Design review: a minibinder against a DUF3090 domain-containing protein

The site on this DUF3090 domain-containing protein, from an Anaerolineae bacterium, poses a problem of mixed chemistry. An exposed strand offers backbone hydrogen bonds beside a helix, and the nonpolar side chains on and between them are bordered by acidic and basic groups. A binder has to cover this surface without stripping water from polar atoms that it cannot pair.

Target sequence: MTTYAFDLKPCGRLVVGTVGPAGDRTFYLQGTQGRSVVSLVVEKQQALALATGIDELIQEIDEKFPPDYKQETPRTDLQLLDPITPRFRVGRLGLGYDPDEDLMVIFVQEMISEEEEETREPAAGRFWASREQMAGLSEQAKRVAASGRPICALCGNPIDPDGHFCPPSNGHASTKILQ

Starting binder, 68 residues: MEVKVKEYPDFVNILYEDPNGKYTLAIVFRDDDEEYPFSLLVVKDLDDVEWKDFPTLEEVKEKIKSLQ

In silico complex, binder last:
């Protein structure tokens, strides 16, 4: 039997978000249950892979276990709760689905260094949520990964907080409008 | 169901149904420098899981088939 450092079943909130300046953001996966808040550090690539995996699993289970017709649209605008005190950095990710409970689960395992492997086991955790919550998490993860900077409507390049040079604008002053 | 494997540039997703009807999707990040780069989440039931590393994707598929 696996010992979990945390097991949030079900999550009240489940969020992917970032903290930090453009070009130097830290990604977090955060879940809550009641007053418990668990925050983990993830990489951008892990957040995107998690979103992809969620979409693939939902596609599979929707065919076999069709969702209730009157389900609400999932929230995709949740924000990270402060203070963010990460438990660990994620090393391994996995997903599960229990058709008896109709809940999906994210399995996480701590990334530990080669030196730490000699002296301890990595921590593990679970985030349980409905497929609707997971779909919202997937959409938010993709949006957060893509929106580290707003995109200029004229040239398609990211806009820095201080502005950017925009070749289609033909030398006009930098624009800060799309932040 | 059959094991479903989808490969992406930086990772591989491995989706399978266990004998108890639970679904598992392992997200396997590629690391060409590791002797055992393919990490599988082996689920006997959702309370009893193990991460297991394999040298090849073929051995991961054989492990999953042995669970079925």
């Amino acid at each position: 039997m696996t010992t979990y450092a945390f097991d949030l079943k079900p999550c009240g909130r489940l969020v992917v978000g970032t903290v930090g300046p453009a070009g130097d953001r830290t990604f977090y996966l955060q879940g809550t249950q009641g007053r418990s808040v668990v925050s983990l550090v993830v990489e951008k690539q892990q957040a995107l892979a998690l979103a992809t995996g969620i979409d693939e699993l939902i596609q599979e289970i929707d065919e076999k276990f069709p969702p209730d017709y009157k389900q609400e649209t999932p929230r995709t605008d949740l924000q990270l709760l402060d203070p963010i005190t990460p438990r660990f950095r994620v090393g391994r990710l996995g997903l599960g689905y229990d058709p008896d409970e109709d809940l999906m689960v994210i399995f996480v395992q701590e990334m530990i260094s080669e030196e730490e492997e000699e002296t301890r086991e990595p921590a593990a955790g679970r985030f349980w949520a409905s497929r609707e919550q997971m779909a919202g998490l997937s959409e938010q993860a993709k949006r957060v990964a893509a929106s580290g900077r707003p995109i200029c409507a004229l040239c398609g390049n990211p806009i820095d907080p201080d502005g950017h040079f925009c070749p289609p604008s033909n030398g006009h002053a930098s624009t800060k409008i799309l932040q | 169901m059959e094991v479903k494997v989808k490969e992406y540039p930086d990772f591989v997703n491995i989706l399978y149904e266990d004998p108890n009807g639970k679904y598992t999707l392992a997200i396997v990040f590629r690391d060409d420098d590791e002797e055992y780069p393919f990490s599988l989440l082996v689920v006997k039931d959702l309370d009893d899981v193990e991460w297991k590393d394999f040298p090849t994707l073929e051995e991961v598929k054989e492990k999953i088939k042995s669970l079925q």

All structures and outcomes described here are computed predictions, and none comes from an experiment.

In the starting model, the binder's third strand pairs with the target's exposed strand, binder Tyr23 with target Tyr97 and binder Leu25 with target Leu95. The binder's first two strands face the target helix that carries Ala49, Glu56 and Glu60. Its fourth and fifth strands and the loop between them lie over the target's sheet, around Arg92, Phe107 and Arg126. Every substitution is made in the binder, and each mutant is built on and compared with the best design so far.

1. Phenylalanine 29 to tyrosine is combined with leucine 41 to glutamate. Phe29, in a loop, rests against target Gln45, Gln46 and Ala49, while Leu41, on the fourth strand, covers target Gly94 and Phe107. The mutant scores below the starting design. Tyr29 only grazes Gln46, and Glu41 keeps the leucine's neighbours. A carboxylate against that nonpolar patch is probably costly, although either substitution could be responsible.

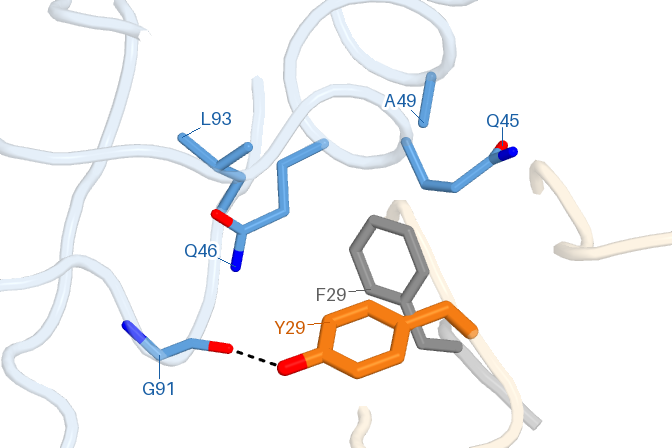
Phenylalanine 29 to tyrosine, with the old side chain in gray, the new one in orange, and target residues including Gln45, Gln46 and Ala49 in blue. These views use one predicted model apiece and draw its polar contacts as dashes; only those that persist from model to model count as bonds in the text.

2. Leucine 15 to asparagine changes a second-strand residue that lies against target Glu60. This mutant scores below the starting design. Asn15 makes only glancing contact with target Glu56, Leu57 and Glu60, and binder Tyr23 loses its contact with Glu60. The small polar amide probably fills the space beside the helix less well than leucine does.

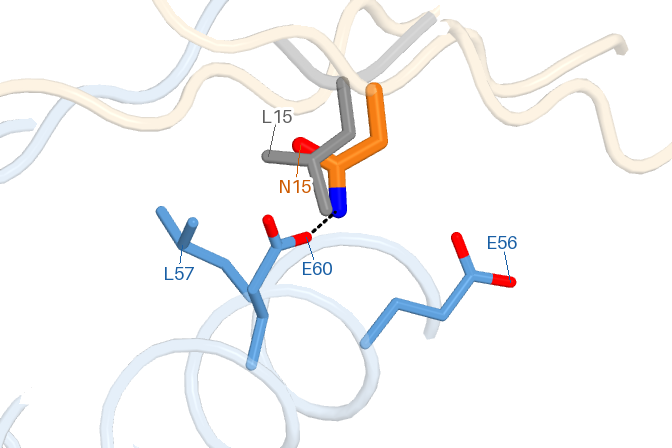
Leucine 15 to asparagine, beside target Glu56, Leu57 and Glu60.

3. Tyrosine 8 to glutamate replaces a first-strand ring that touches target Thr52 and Glu56 and hydrogen-bonds to the latter. The result is about level with the starting design, which is retained. Glu8 has no lasting contact with the target, suggesting that the tyrosine's interactions add little overall.

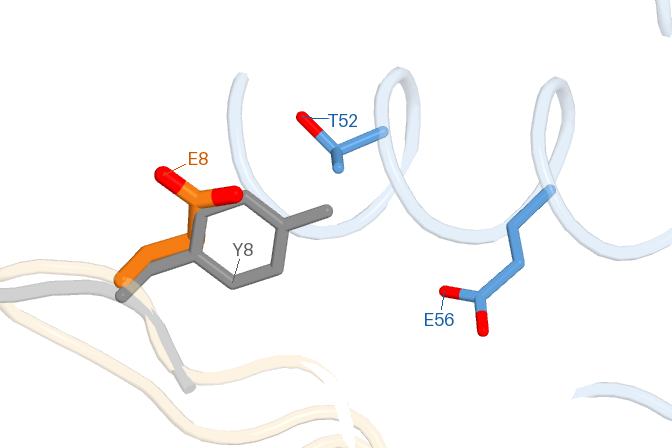
Tyrosine 8 to glutamate, with target Thr52 and Glu56.

4. Tyrosine 23 to phenylalanine removes a hydroxyl from the pairing strand. Tyr23 hydrogen-bonds to target Lys64 and sits among target Glu60, Ile61, Phe65 and Tyr97. The mutant scores about the same as the starting design and is not kept. Phe23 preserves the backbone bond to Tyr97 and contacts target Leu57, Lys64, Phe65 and Tyr97, so the hydroxyl appears dispensable while the ring remains.

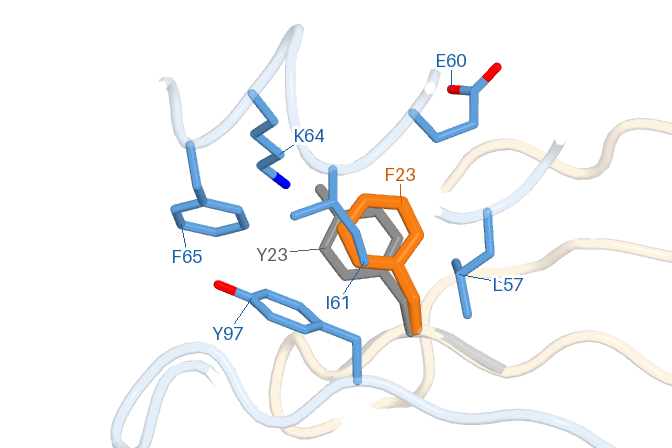
Tyrosine 23 to phenylalanine, among target Leu57, Glu60, Ile61, Lys64, Phe65 and Tyr97.

5. Phenylalanine 29 to arginine puts a flexible, charged side chain in place of the loop ring that meets target Gln45, Gln46 and Ala49. It scores roughly even with the starting design, so phenylalanine stays. Arg29 finds no stable partner, while binder Ile27 gains contact with target Leu95. Either the ring contributes little, or the neighbouring adjustment makes up for its loss.

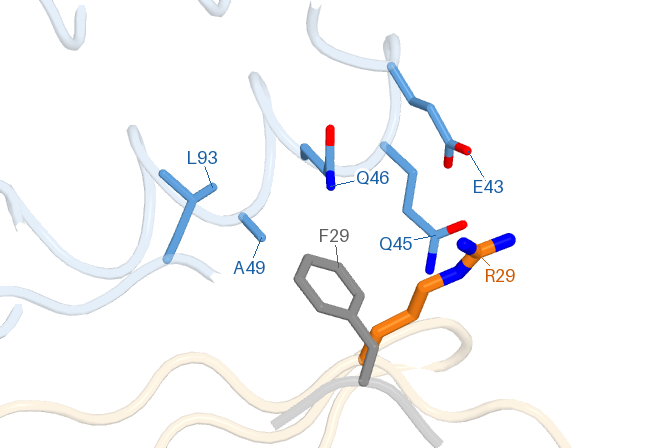
Phenylalanine 29 to arginine, near target Glu43, Gln45, Gln46, Ala49 and Leu93.

6. Valine 12 to isoleucine adds a carbon at a second-strand position that makes no sustained contact with the target. The mutant scores above the starting design and becomes the best design so far. Ile12 does not engage the target either, so the contacts do not explain the gain. Better packing within the binder is one possibility.

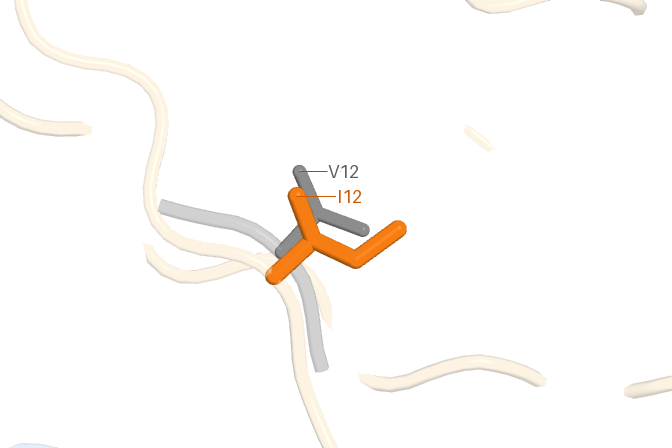
Valine 12 to isoleucine, with no target residue near enough to be shown.

7. Leucine 15 to tyrosine comes with aspartate 47 to asparagine. Leu15 leans on target Glu60, and Asp47, in a loop, forms a salt bridge with target Arg126 and a backbone hydrogen bond with target Thr2. The pair scores far below the Ile12 design. Tyr15 still meets Glu60, but binder Tyr23 no longer does, and Asn47 is left with just a hydrogen bond to Arg126. Both the lost charge pair and crowding beside the helix may contribute.

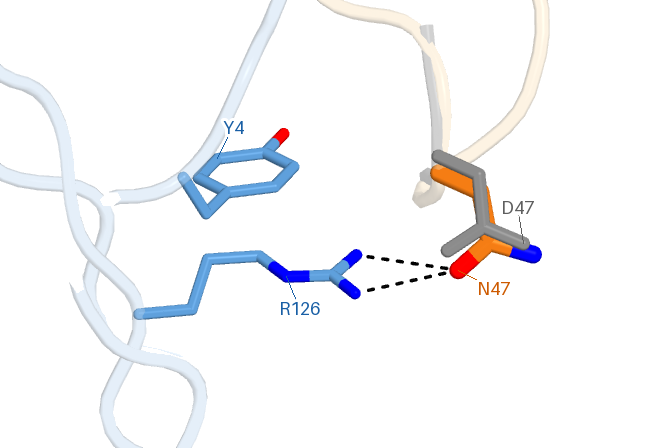
Aspartate 47 to asparagine, with target Tyr4 and Arg126.

8. Phenylalanine 11 to proline is paired with leucine 46 to glutamate. Phe11, on the second strand, covers target Ala49 and Thr52. The loop residue Leu46 nestles against target Asp98, Phe107 and Trp128, with backbone bonds to target Tyr4 and Arg126. The mutant scores far below the best design so far. The binder shifts on the target, Pro11 retains only Ala49, and Glu46 scarcely reaches Arg126. Proline may distort the strand, and glutamate seems ill suited to an aromatic patch beside an aspartate, but the two effects cannot be separated.

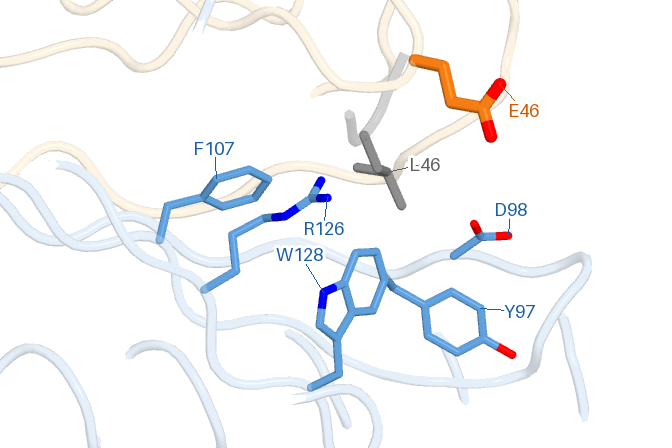
Leucine 46 to glutamate, with target Tyr97, Asp98, Phe107, Arg126 and Trp128.

9. Phenylalanine 29 to valine shrinks the loop residue, which at this stage touches target Gln45, Gln46, Ala49 and Leu93. This scores below the best design so far. Val29 merely brushes Gln46, and binder Lys22 loses its salt bridge to target Asp100. Since arginine gives up the ring's contacts without penalty, lost packing is an incomplete explanation. Valine's branching next to the backbone may suit this loop poorly.

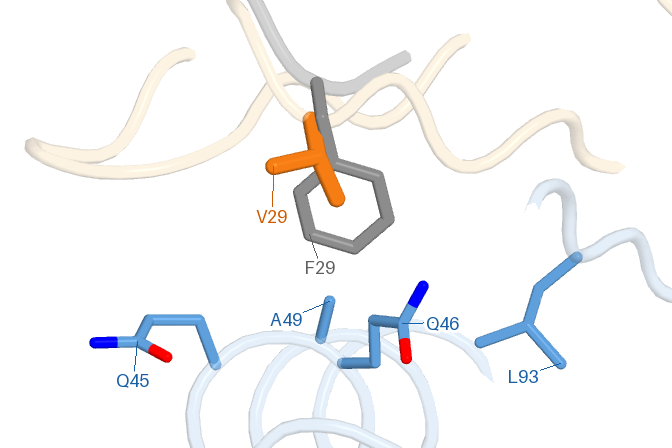
Phenylalanine 29 to valine, beside target Gln45, Gln46, Ala49 and Leu93.

10. Threonine 24 to valine exchanges a hydroxyl for a methyl on the pairing strand, where Thr24 lightly touches target Leu95 and Gly96. The mutant scores above the best design so far, and Val24 is carried forward with Ile12. Its own contacts remain faint. Binder Leu25 gains target Leu57, while some other contacts lapse, including the salt bridge from binder Glu17 to target Lys64. Valine probably keeps threonine's strand-favoring branched shape while being easier to shield from water.

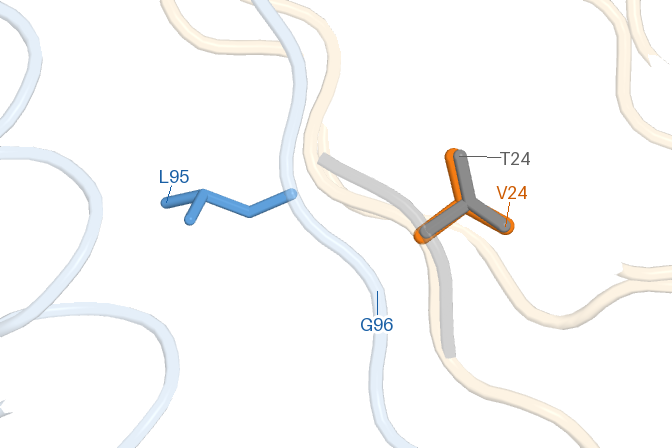
Threonine 24 to valine, opposite target Leu95 and Gly96.

11. Valine 49 to tyrosine enlarges a fifth-strand residue that contacts target Thr2 and Phe107 and bonds to Thr2 through its backbone. The result scores below the best design so far. Tyr49 keeps those interactions and also reaches target Tyr4, but the backbone bonds from binder Leu46 to Tyr4 and from binder Asp47 to Thr2 disappear. The ring may be too bulky to fit comfortably beside the target's N-terminal segment.

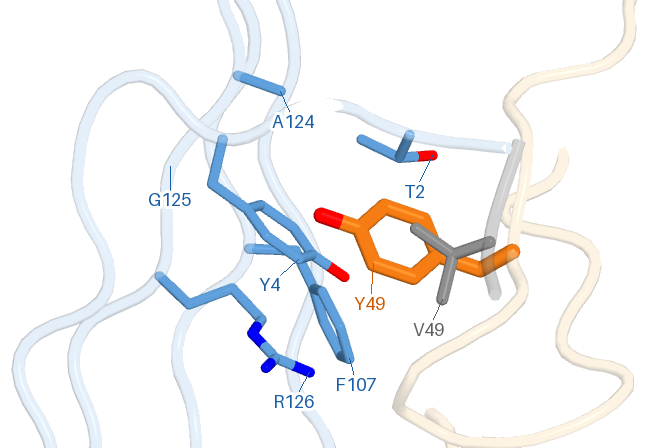
Valine 49 to tyrosine, with target residues including Thr2, Tyr4, Phe107 and Arg126.

12. Valine 24 to leucine lengthens the side chain that skims target Leu95 and Gly96. This mutant scores far below the best design so far. Leu24 adds a faint contact with target Phe107, but binder Leu25 leaves target Leu57, and the binder's loop loses its backbone bonds to target Thr2 and Tyr4. Taken with threonine, this suggests that the position needs a compact side chain branched at the beta carbon, and that being nonpolar is not enough.

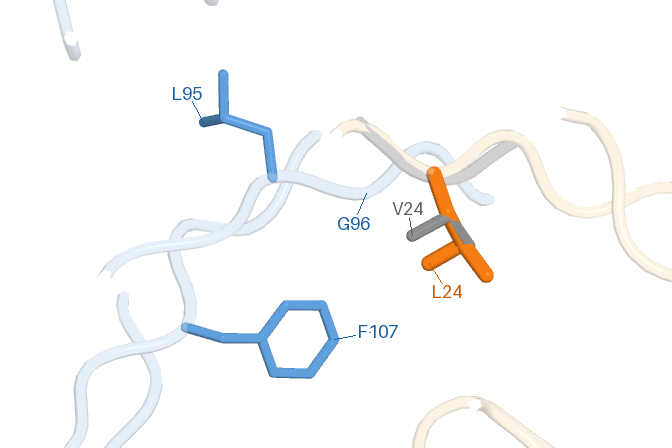
Valine 24 to leucine, near target Leu95, Gly96 and Phe107.

13. Isoleucine 27 to serine alters a third-strand residue that rests on target Ala49. It scores far below the best design so far. Ser27 hardly reaches target Ala49 and Leu93, binder Phe29 loses Leu93, and binder Leu25 loses target Leu57. A small polar group probably leaves the nonpolar seam between the target's helix and strand underfilled.

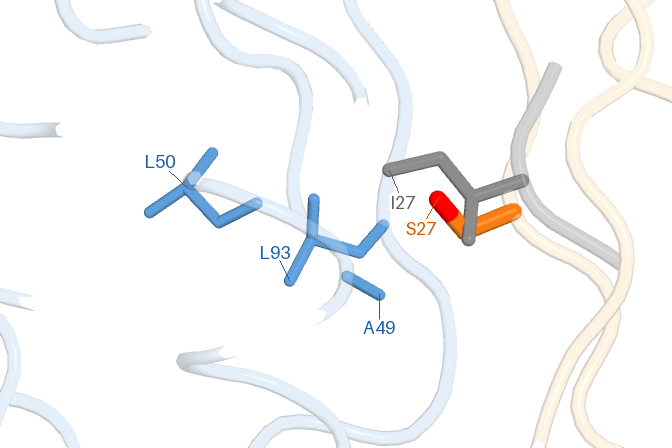
Isoleucine 27 to serine, with target Ala49, Leu50 and Leu93.

14. Leucine 15 to glutamine accompanies leucine 46 to isoleucine. The first leucine contacts target Glu60, and the second contacts target Asp98, Phe107 and Trp128. Together the substitutions score far below the best design so far. Gln15 stays against Glu60, whereas Ile46 keeps a backbone bond to target Arg126 but none of the leucine's packing. The aromatic patch may be selective for shape, though the polar residue at position 15 could share the blame.

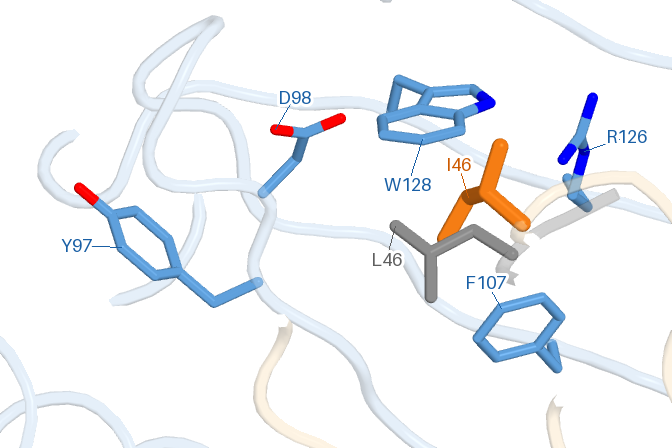
Leucine 46 to isoleucine, with target Tyr97, Asp98, Phe107, Arg126 and Trp128.

15. Leucine 15 to valine and leucine 41 to valine shorten the side chains that meet target Glu60 on the helix and target Gly94 and Phe107 on the sheet. The mutant scores far below the best design so far. Val15 only grazes Glu60, and Val41 brushes Gly94 and loses Phe107. Valine seems to lack the necessary reach, although the cost at each position is unknown.

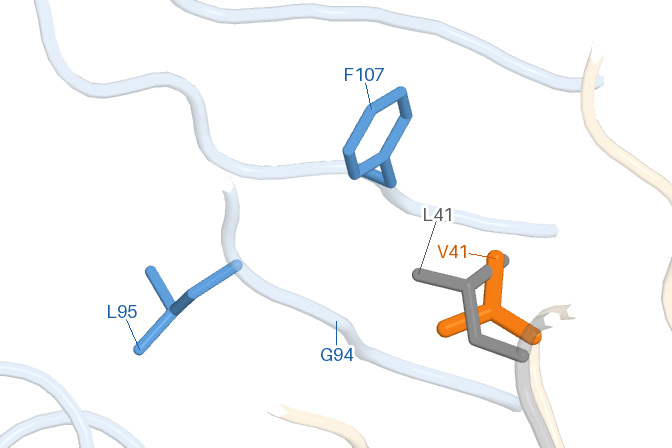
Leucine 41 to valine, over target Gly94, Leu95 and Phe107.

16. Alanine 26 to serine, on the third strand, is made together with valine 43 to alanine, on the fourth. Neither original residue has a persistent target contact. The mutant scores above the best design so far, and both substitutions are kept. Ser26 lightly touches target Leu93, and Ala43 stays clear of the target. Binder Ile27 gains a backbone bond with Leu93 and contact with target Leu50, and binder Tyr23 replaces Leu25 against target Leu57, while the loop's backbone bonds to target Thr2 and Tyr4 are lost. Longer strand pairing may explain the gain, but neither substitution can be credited alone.

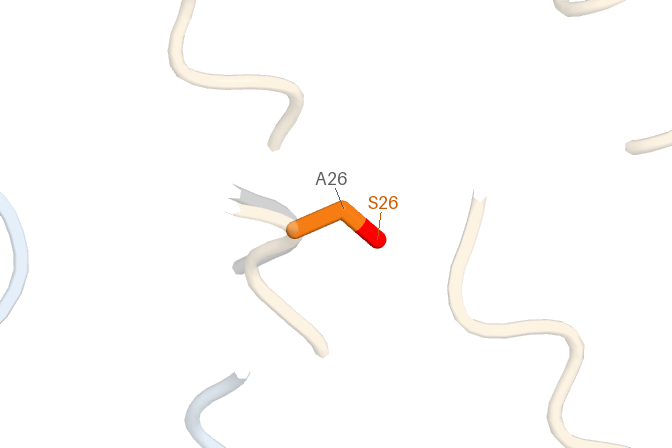
Alanine 26 to serine, with no target residue close enough to be drawn.

17. Lysine 4 to arginine and tyrosine 8 to histidine both fall on the first strand. Lys4 lies along target Glu60 and forms a salt bridge with it, and Tyr8 contacts target Thr52 and Glu56. The mutant scores on a par with the best design so far and is not adopted. Arg4 keeps the salt bridge, and His8 still touches Thr52 and hydrogen-bonds to Glu56. Similar chemistry at a tolerant edge probably accounts for the tie.

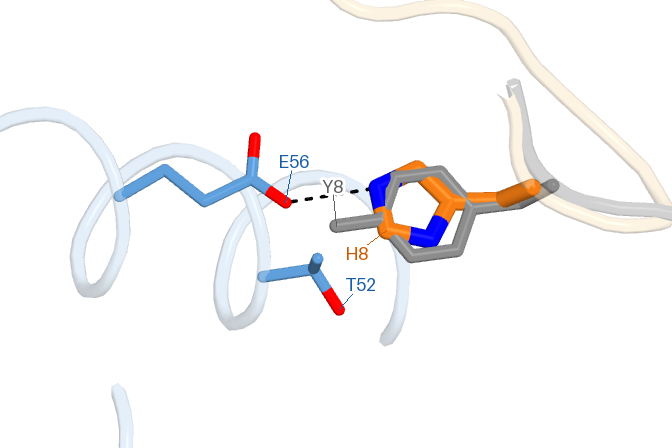
Tyrosine 8 to histidine, beside target Thr52 and Glu56.

18. Aspartate 53 to glutamate lengthens the fifth-strand acid that pairs with target Arg92. The score is essentially unchanged from the best design so far, and aspartate stays. Glu53 forms the same salt bridge, presumably because the flexible partners can absorb the extra length.

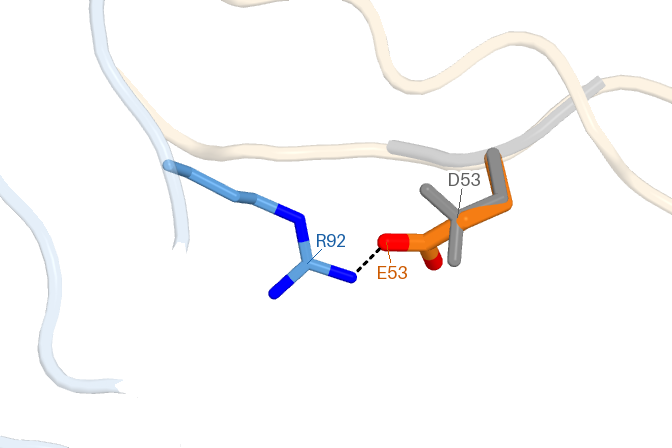
Aspartate 53 to glutamate, with target Arg92.

The best design overall is mutant 16, which carries valine 12 to isoleucine, threonine 24 to valine, alanine 26 to serine and valine 43 to alanine. It scores far above the starting design, and its interface is predicted with confidence.

Final sequence: MEVKVKEYPDFINILYEDPNGKYVLSIVFRDDDEEYPFSLLVAKDLDDVEWKDFPTLEEVKEKIKSLQ

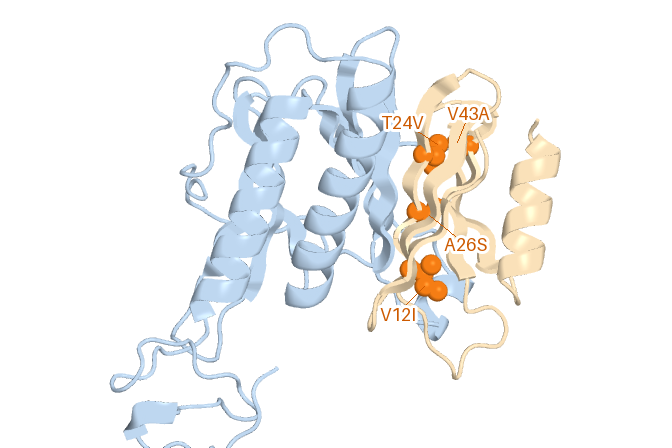
The final complex, with the target in pale blue, the binder in pale orange, and side chains that differ from the start as orange spheres.

For this target, the predictions favor a binder strand paired with target Tyr97, Leu95 and Leu93, with nonpolar side chains directed toward the helix. In the binder, these are an aromatic ring at position 23, either tyrosine or phenylalanine, leucine at 25 and isoleucine at 27. Valine is the preferred residue of those tried at 24. The gains all come from positions with little or no direct target contact, including Ile12 and the combination of Ser26 and Ala43, so residues that support the interface deserve attention.

Around that strand, the models favor binder leucines at 15 against target Glu60, at 41 against target Phe107, and at 46 against target Phe107 and Trp128. They also favor a compact valine at binder position 49 and an aspartate at 47 facing target Arg126. The evidence for 41, 46 and 47 comes only from double mutants, and the roles of binder Leu25 and of binder Trp51, which covers target Arg92 to Gly94, rest on modelled contacts alone. Binder positions 4, 8 and 53 tolerate the substitutions tried, and 29 accepts arginine.

The predictions argue against asparagine at binder position 15, leucine at 24, serine at 27, valine at 29 and tyrosine at 49. Less directly, they also disfavor proline in the second strand and acidic replacements for the leucines that cover target Phe107.